# Reading a minibinder's interface with Elongin-B

The target was Elongin-B: TDVFLMIRRHKTTIFTDAKESSTVFELKRIVEGILKRPPDEQRLYKDDQLLDDSKTLGECGFTSQTARPQAPATVGLAFRADDVFETLRIESFSSPPELPDVMKPQDSGSGTNEQAVQ

The starting design was a 71-residue minibinder: RRREYYAKLIKEALKEGDKEELEKILKAMRKEGLDIEFEFGDQVFIFPGSGSEENLKSFRSVLVEIIEANQ

Structure prediction before any mutation:
């Protein structure tokens, strides 16, 4: 069963499909082929939740019903630089310079690096 | 070259907001199985040529969303 994903980091978006049964690690290998960064330098996220390499995409909540061709699911991507992982950051597609999501979502302590830094 | 050609056509369709032209470009692009990488605004978009036909629908959906947001 296929799931359809956007792997997003900063201003970059990769469109890819994968099997629901494939692992997070295997998705990191796809990223490696495209962005040339090995899996141990990658962190993948669903929303603000860091994903475990050994879990399947389905186990992480990416299903054919929630990651559809016309409405792909987003996988957040952060890289390690100089032995420190960057904070997860994804830029909006067509927003003004600052179109913050100042509503209530995830701004109450959601962290990208430490899970609770924010 | 052909990647750059399609990338240019996609960018032009996005600037014009021409959804019908975008659809034609994506169909032609898909037949060639090309890896496409291009920049529009501040964003970089990557569509691997190995992706499925259904993956193209994801790409199109996002590009249409960009057009509609800029109208």
């Amino acid at each position: 069963t296929d799931v359809f994903l956007m792997i997003r980091r900063h201003k970059t978006t990769i469109f890819t499909d994968a099997k629901e049964s494939s692992t997070v690690f295997e998705l990191k290998r796809i990223v490696e082929g495209i962005l040339k960064r090995p899996p141990d330098e990658q962190r993948l996220y669903k929303d603000d939740q860091l994903l475990d390499d050994s879990k399947t995409l389905g186990e992480c909540g990416f299903t054919s019903q929630t990651a559809r061709p016309q409405a792909p699911a987003t996988v957040g991507l952060a890289f390690r630089a100089d032995d420190v992982f960057e904070t997860l950051r994804i830029e909006s597609f067509s927003s003004p310079p600052e179109l913050p999501d100042v509503m209530k979502p995830q701004d109450s302590g959601s962290g990208t690096n430490e899970q609770a830094v924010q | 070259r052909r990647r750059e050609y399609y990338a240019k056509l996609i960018k032009e369709a996005l600037k014009e907001g021409d959804k019908e032209e975008l659809e034609k470009i994506l169909k032609a692009m898909r037949k060639e199985g090309l890896d496409i990488e291009f920049e529009f605004g501040d964003q970089v978009f990557i569509f691997p040529g190995s992706g499925s036909e259904e993956n193209l629908k994801s790409f199109r959906s996002v590009l249409v969303e960009i057009i509609e947001a800029n109208q």

The site centred on a target strand running from Thr12 to Asp17, with Lys11 just before it. The binder's second strand paired with this stretch through the backbones of Val44 and Ile46. Its third helix lay across the target's Phe4, Phe15 and Phe93 and reached the target loop containing Pro69.

All structures and outcomes here were computed, not measured. Each trial made one or two replacements in the baseline, meaning the best binder up to that point, and was compared with it.

## The third helix and the paired strand

Trial 1 changed asparagine 55 to tyrosine. In the third helix, the asparagine had hydrogen-bonded to the backbone of target Phe15 and Thr16 and rested against Asp17. The predicted outcome for engagement of the target was a loss. Tyrosine reached target Phe4 but gave up the hydrogen bonds, and its large ring probably fitted too poorly to compensate.

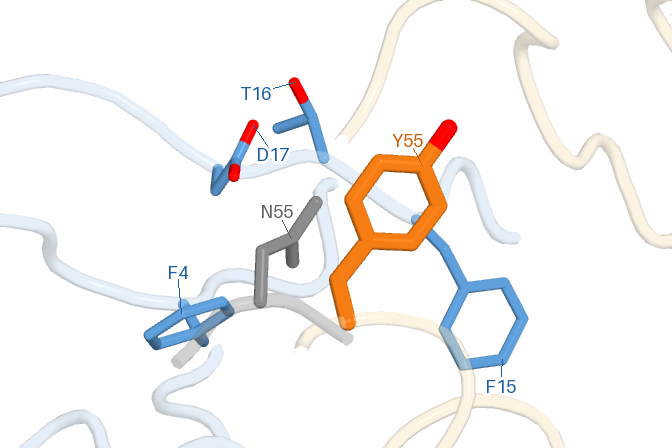
Asparagine 55 to tyrosine beside target Phe4, Phe15, Thr16 and Asp17, with the old side chain gray, the new one orange and target residues blue. Only one of the repeated predictions is pictured each time, with dashes for its possible hydrogen bonds; the discussion ignores those that don't recur across predictions.

Trial 2 changed serine 61 to glycine, at a helix position that had only grazed target Gln70. Upon this replacement, the modelled complex formed about as readily, and the baseline stood. Glycine made no lasting contact, suggesting that the serine had contributed little.

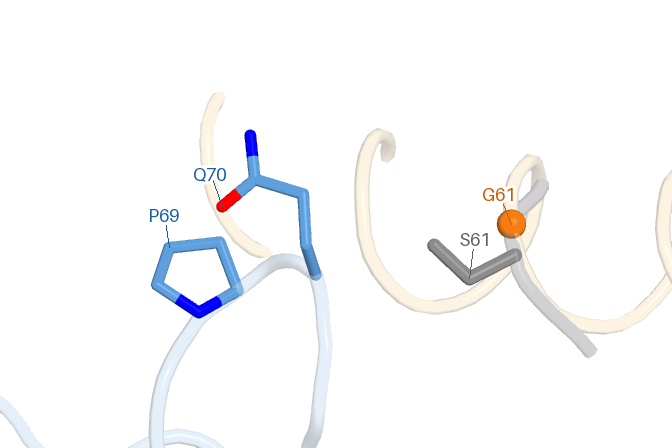
Serine 61 to glycine, near target Pro69 and Gln70.

Trial 3 changed aspartate 42 to tryptophan and serine 58 to phenylalanine. The loop aspartate had formed a salt bridge with target Lys11, while the helix serine had hydrogen-bonded to the backbone of target Pro69 and touched Pro72. Once both replacements were made, the predicted interaction was severely undermined. The binder could no longer be placed reliably. A ring may have crowded the serine's niche, but either replacement could have been responsible.

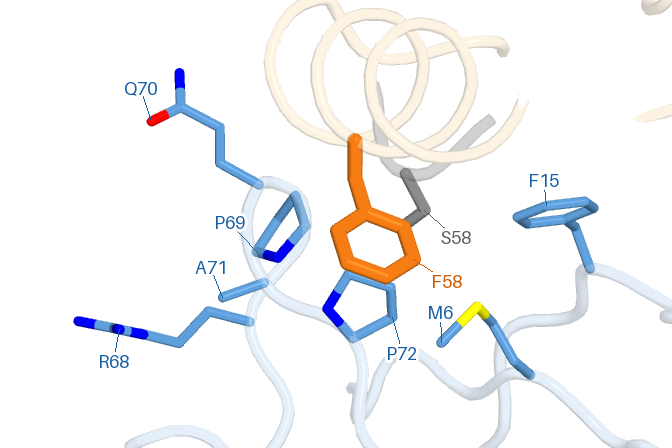
Serine 58 to phenylalanine, laid onto the earlier design's pose, with target Met6, Phe15 and Arg68 through Pro72.

Trial 4 changed phenylalanine 45 to serine, removing a strand side chain that had lain against target Phe15 and Phe93. The binder bearing this replacement was predicted to underperform the baseline. Serine still touched Phe15 but no longer reached Phe93. New contacts from binder Ser52 and Ser58 apparently could not make up for the lost hydrophobic surface.

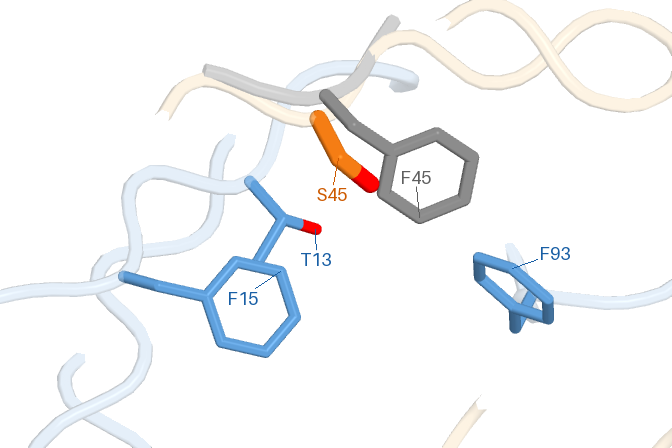
Phenylalanine 45 to serine, with target Thr13, Phe15 and Phe93.

## Around target Lys11 and Asp17

Trial 5 changed aspartate 42 to glutamate, lengthening the partner of target Lys11. The computed outcome for engagement was essentially no change, so aspartate stayed. The salt bridge persisted, presumably because the flexible lysine could meet either acid.

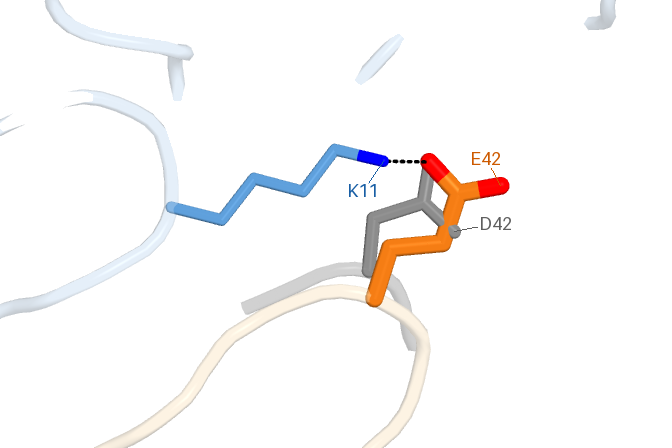
Aspartate 42 to glutamate, beside target Lys11.

Trial 6 changed serine 52 to tyrosine and phenylalanine 59 to valine. The loop serine had hydrogen-bonded to target Asp17, and the helix phenylalanine had leaned on target Phe15. Upon these replacements, the complex was predicted to form less readily. Tyrosine lay against Asp17 without that bond, valine still touched Phe15, and binder Asn55 lost its hydrogen bonds to the target backbone. The helix may have shifted, though neither replacement could be blamed alone.

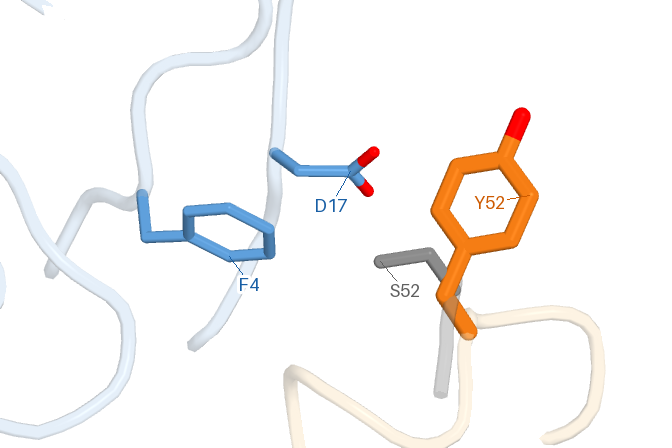
Serine 52 to tyrosine, with target Phe4 and Asp17.

Trial 7 changed isoleucine 46 to glutamine and asparagine 55 to histidine. Besides pairing the strands, the isoleucine had nestled against target Ile14 and Ile34; the asparagine had bonded to the backbone of target Phe15 and Thr16. With both replaced, the modelled interaction was greatly weakened. No dependable arrangement of the complex emerged, so contacts could not reveal the cause.

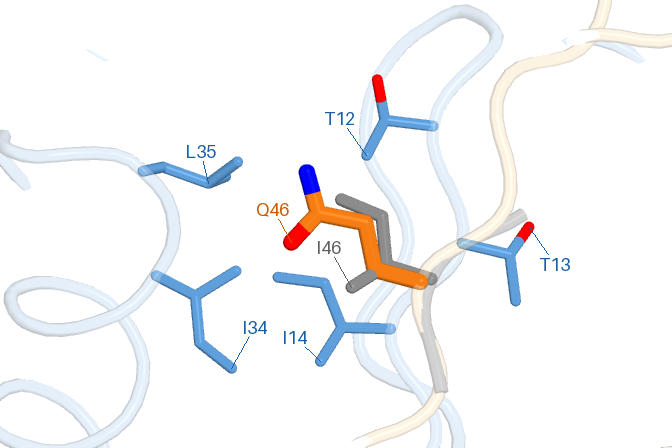
Isoleucine 46 to glutamine, with target Thr13, Ile14, Ile34 and Leu35.

Trial 8 changed glutamine 43 to arginine. This strand residue had touched target Lys11 and Phe93 and hydrogen-bonded to the backbone of Ser92. The binder bearing arginine performed like the baseline in the prediction and was not kept. Arginine retained the hydrogen bond but left Phe93 and brought positive charge close to Lys11. A new contact between binder Val44 and target Thr12 may have offset these costs.

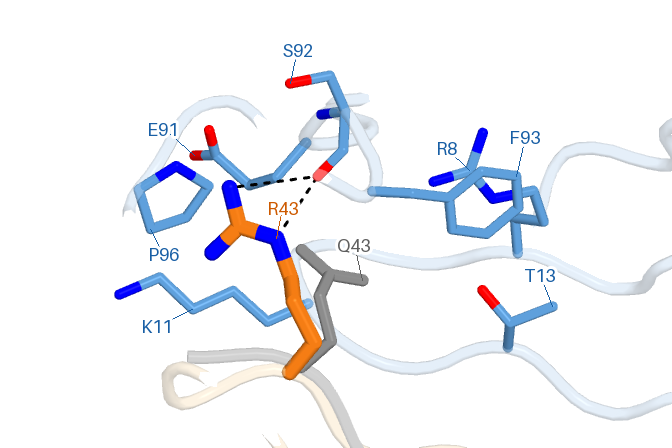
Glutamine 43 to arginine, with target Arg8, Lys11, Glu91, Ser92 and Phe93.

Trial 9 changed asparagine 55 to leucine, at the position that had bonded to the backbone of target Phe15 and Thr16. The predicted outcome for engagement was an improvement, and this design became the baseline. Leucine settled against target Phe4, Phe15 and Thr16. Binder Phe47 and Ser58 also gained contact with target Phe15, and binder Phe45 with target Thr13. Since tyrosine had also reached Phe4, the likely advantage was a compact nonpolar shape that let its neighbours close in.

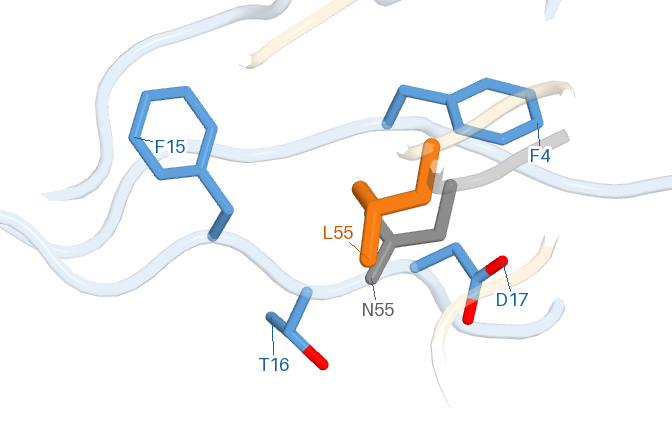
Asparagine 55 to leucine, with target Phe4, Phe15, Thr16 and Asp17.

Trial 10 changed aspartate 42 to glycine, removing the side chain paired with target Lys11. Upon this replacement, the modelled complex formed more readily, and glycine was carried forward. It scarcely touched Lys11, and binder Phe45 left target Thr13, but binder Gln43 gained a hydrogen bond to the backbone of target Glu91. Glycine permits unusual backbone angles, and a relaxed turn may have been worth more than the salt bridge.

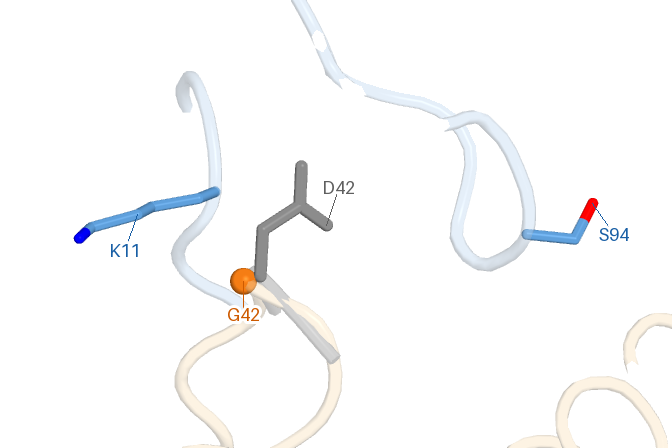
Aspartate 42 to glycine, with target Lys11 and Ser94.

## The target's Pro69 loop and the strand's flanks

Trial 11 changed lysine 57 to glutamate and phenylalanine 59 to leucine. These helix residues had touched target Pro69 and Phe15, respectively. Once both replacements were made, the predicted interaction was strengthened, and both entered the baseline. Glutamate reached target Gln70 as well as Pro69, while leucine stayed on Phe15. This trial alone could not apportion the gain.

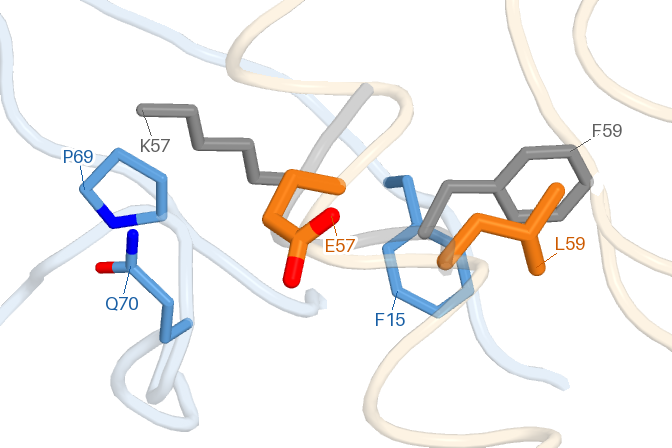
Lysine 57 to glutamate and phenylalanine 59 to leucine, with target Phe15, Pro69 and Gln70.

Trial 12 changed the binder's lysine 15 to arginine and glutamate 54 to alanine. The lysine, in the first helix, had made no consistent target contact; the glutamate, in the third, had touched target Phe4 and Pro69. The binder bearing both was predicted to perform like the baseline, which stood. Arginine remained out of the interface and alanine kept both contacts, suggesting that the acid was dispensable.

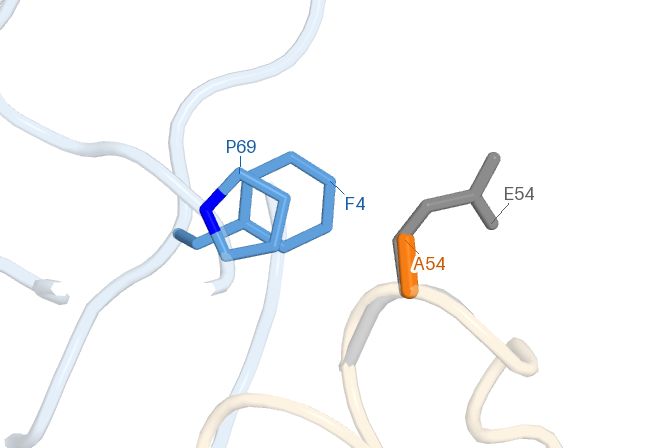
Glutamate 54 to alanine, with target Phe4 and Pro69.

Trial 13 changed glutamine 43 to histidine and glutamate 57 to serine. The glutamine had touched target Lys11 and Phe93 and bonded to the backbone of Glu91 and Ser92; the glutamate had met target Pro69 and Gln70. The computed outcome was no appreciable change, and neither was kept. Histidine traded the Glu91 hydrogen bond for packing, while serine only brushed the Pro69 loop. Neither surrendered interaction seemed essential.

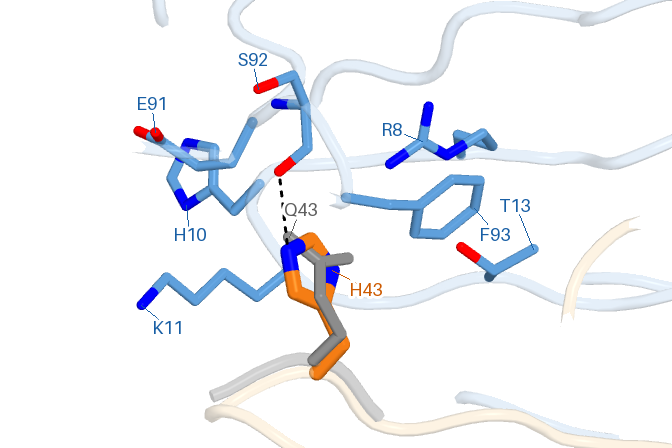
Glutamine 43 to histidine, with target Lys11, Glu91, Ser92 and Phe93.

Trial 14 changed isoleucine 46 to arginine, opposite target Ile14 and Ile34. Upon this replacement, the complex was expected to form about as readily, and isoleucine stayed. Arginine preserved those contacts and the backbone bonds to target Thr13 and Phe15, although binder Ser52 lost its bond to target Asp17. Its long hydrocarbon stem probably stood in for isoleucine.

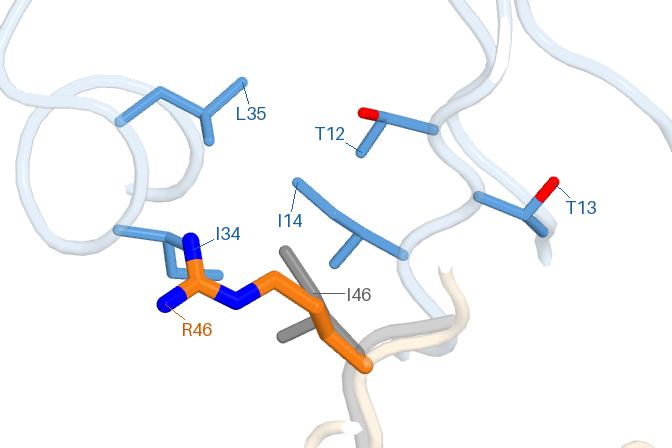
Isoleucine 46 to arginine, with target Thr13, Ile14, Ile34 and Leu35.

## Over target Phe15 and Phe93

Trial 15 changed leucine 59 to serine, where the helix rested on target Phe15. Once this replacement was made, the predicted interaction was severely undermined. Serine still touched Phe15 and binder Phe45 gained contacts, but binder Ser58 left that ring, and binder Glu54 approached the like-charged target Asp2. A small polar residue probably left the hydrophobic centre underfilled and let the helix slip.

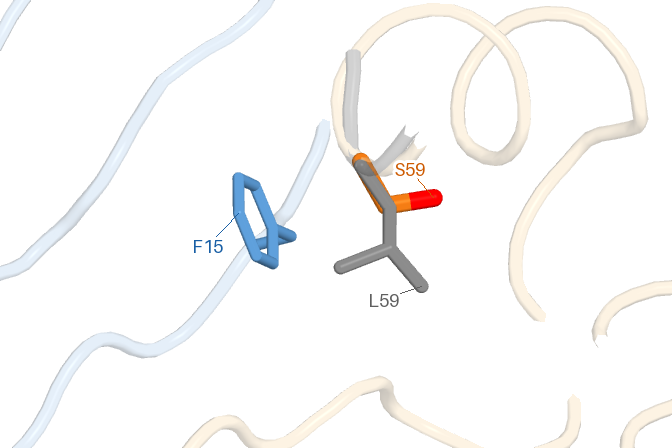
Leucine 59 to serine, beside target Phe15.

Trial 16 changed phenylalanine 47 to tyrosine and leucine 59 to isoleucine. Both had pressed on target Phe15, from strand and helix respectively. The binder bearing the pair underperformed the baseline in the prediction. Isoleucine kept its contact, tyrosine barely reached the ring, and binder Gln43 lost its bond to target Glu91. Either the added hydroxyl or isoleucine's branching near the backbone could have disturbed the fit.

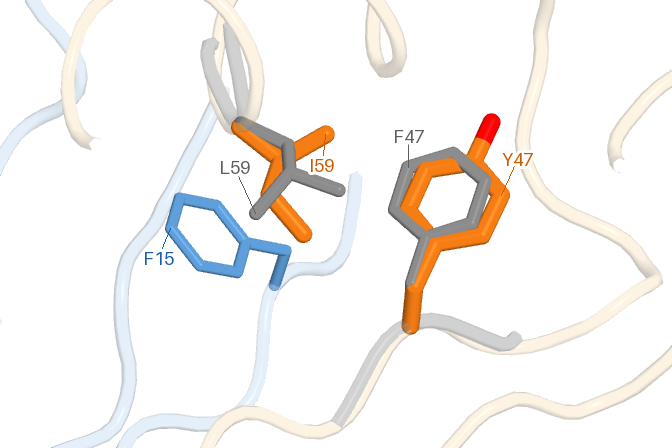
Phenylalanine 47 to tyrosine and leucine 59 to isoleucine, around target Phe15.

Trial 17 changed isoleucine 66 to methionine, where the third helix met target Phe93. The modelled outcome for engagement was a loss. Methionine still touched Phe93, and binder Phe45 gained target Thr13, so the contacts did not explain the decline.

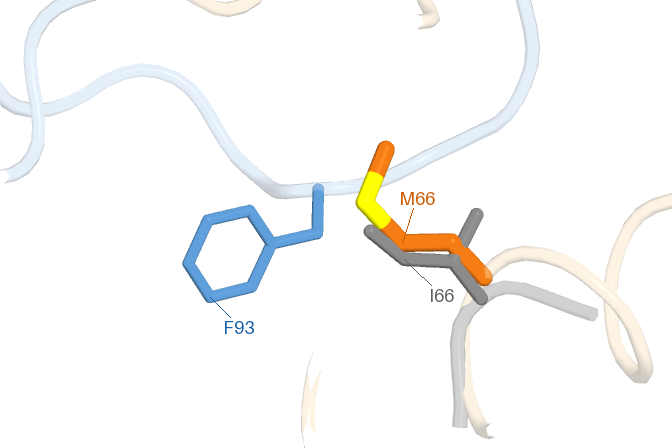
Isoleucine 66 to methionine, beside target Phe93.

Trial 18 changed leucine 59 to phenylalanine, restoring the original neighbour of target Phe15. Upon this replacement, the complex was predicted to form about as readily, and leucine stayed. Phenylalanine kept the contact, though binder Ser61 drew away from target Gln70. Either side chain apparently filled the space, pointing to lysine 57 to glutamate as the likelier source of the gain in trial 11.

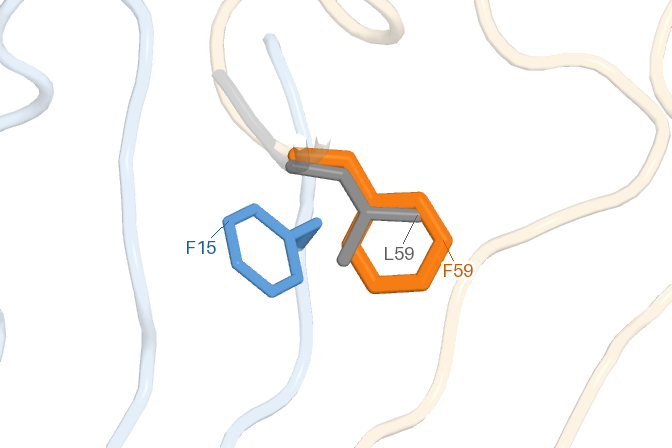
Leucine 59 to phenylalanine, beside target Phe15.

## The whole interface

The best design came from trial 11, carried Gly42, Leu55, Glu57 and Leu59, and was predicted to engage Elongin-B far better than the start.

Its sequence was: RRREYYAKLIKEALKEGDKEELEKILKAMRKEGLDIEFEFGGQVFIFPGSGSEELLESLRSVLVEIIEANQ

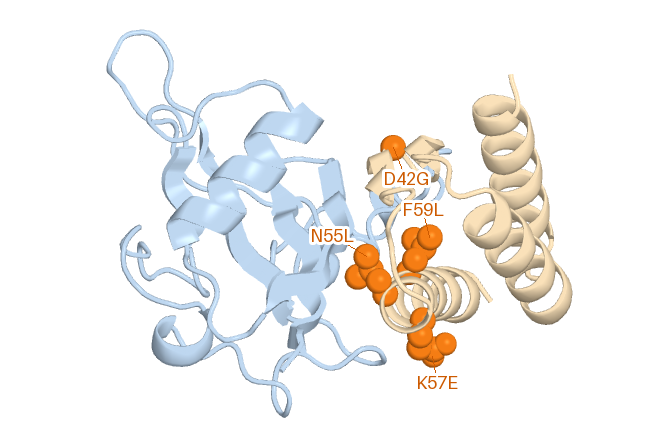
The final complex, with the target pale blue, the binder pale orange and side chains that differ from the start as orange spheres.

The predictions favored a binder that paired its backbone with the target strand at positions 44 and 46 and covered the target's phenylalanines with nonpolar side chains. On the binder, that meant leucine at 55, leucine or phenylalanine at 59, phenylalanine at 45 and isoleucine at 66, supported by Phe47 and Val62. They also preferred glycine to a salt-bridging acid at 42, and probably glutamate to lysine at 57. Binder positions 43, 54 and 61 tolerated the replacements tried, and 46 accepted arginine.

The predictions argued against serine at binder position 45 and especially at 59, tyrosine at 55 and methionine at 66. Large rings at 42, 52 or 58, glutamine at 46, tyrosine at 47, histidine at 55, and valine or isoleucine at 59 appeared only in unfavorable pairs, so the case against each was less certain.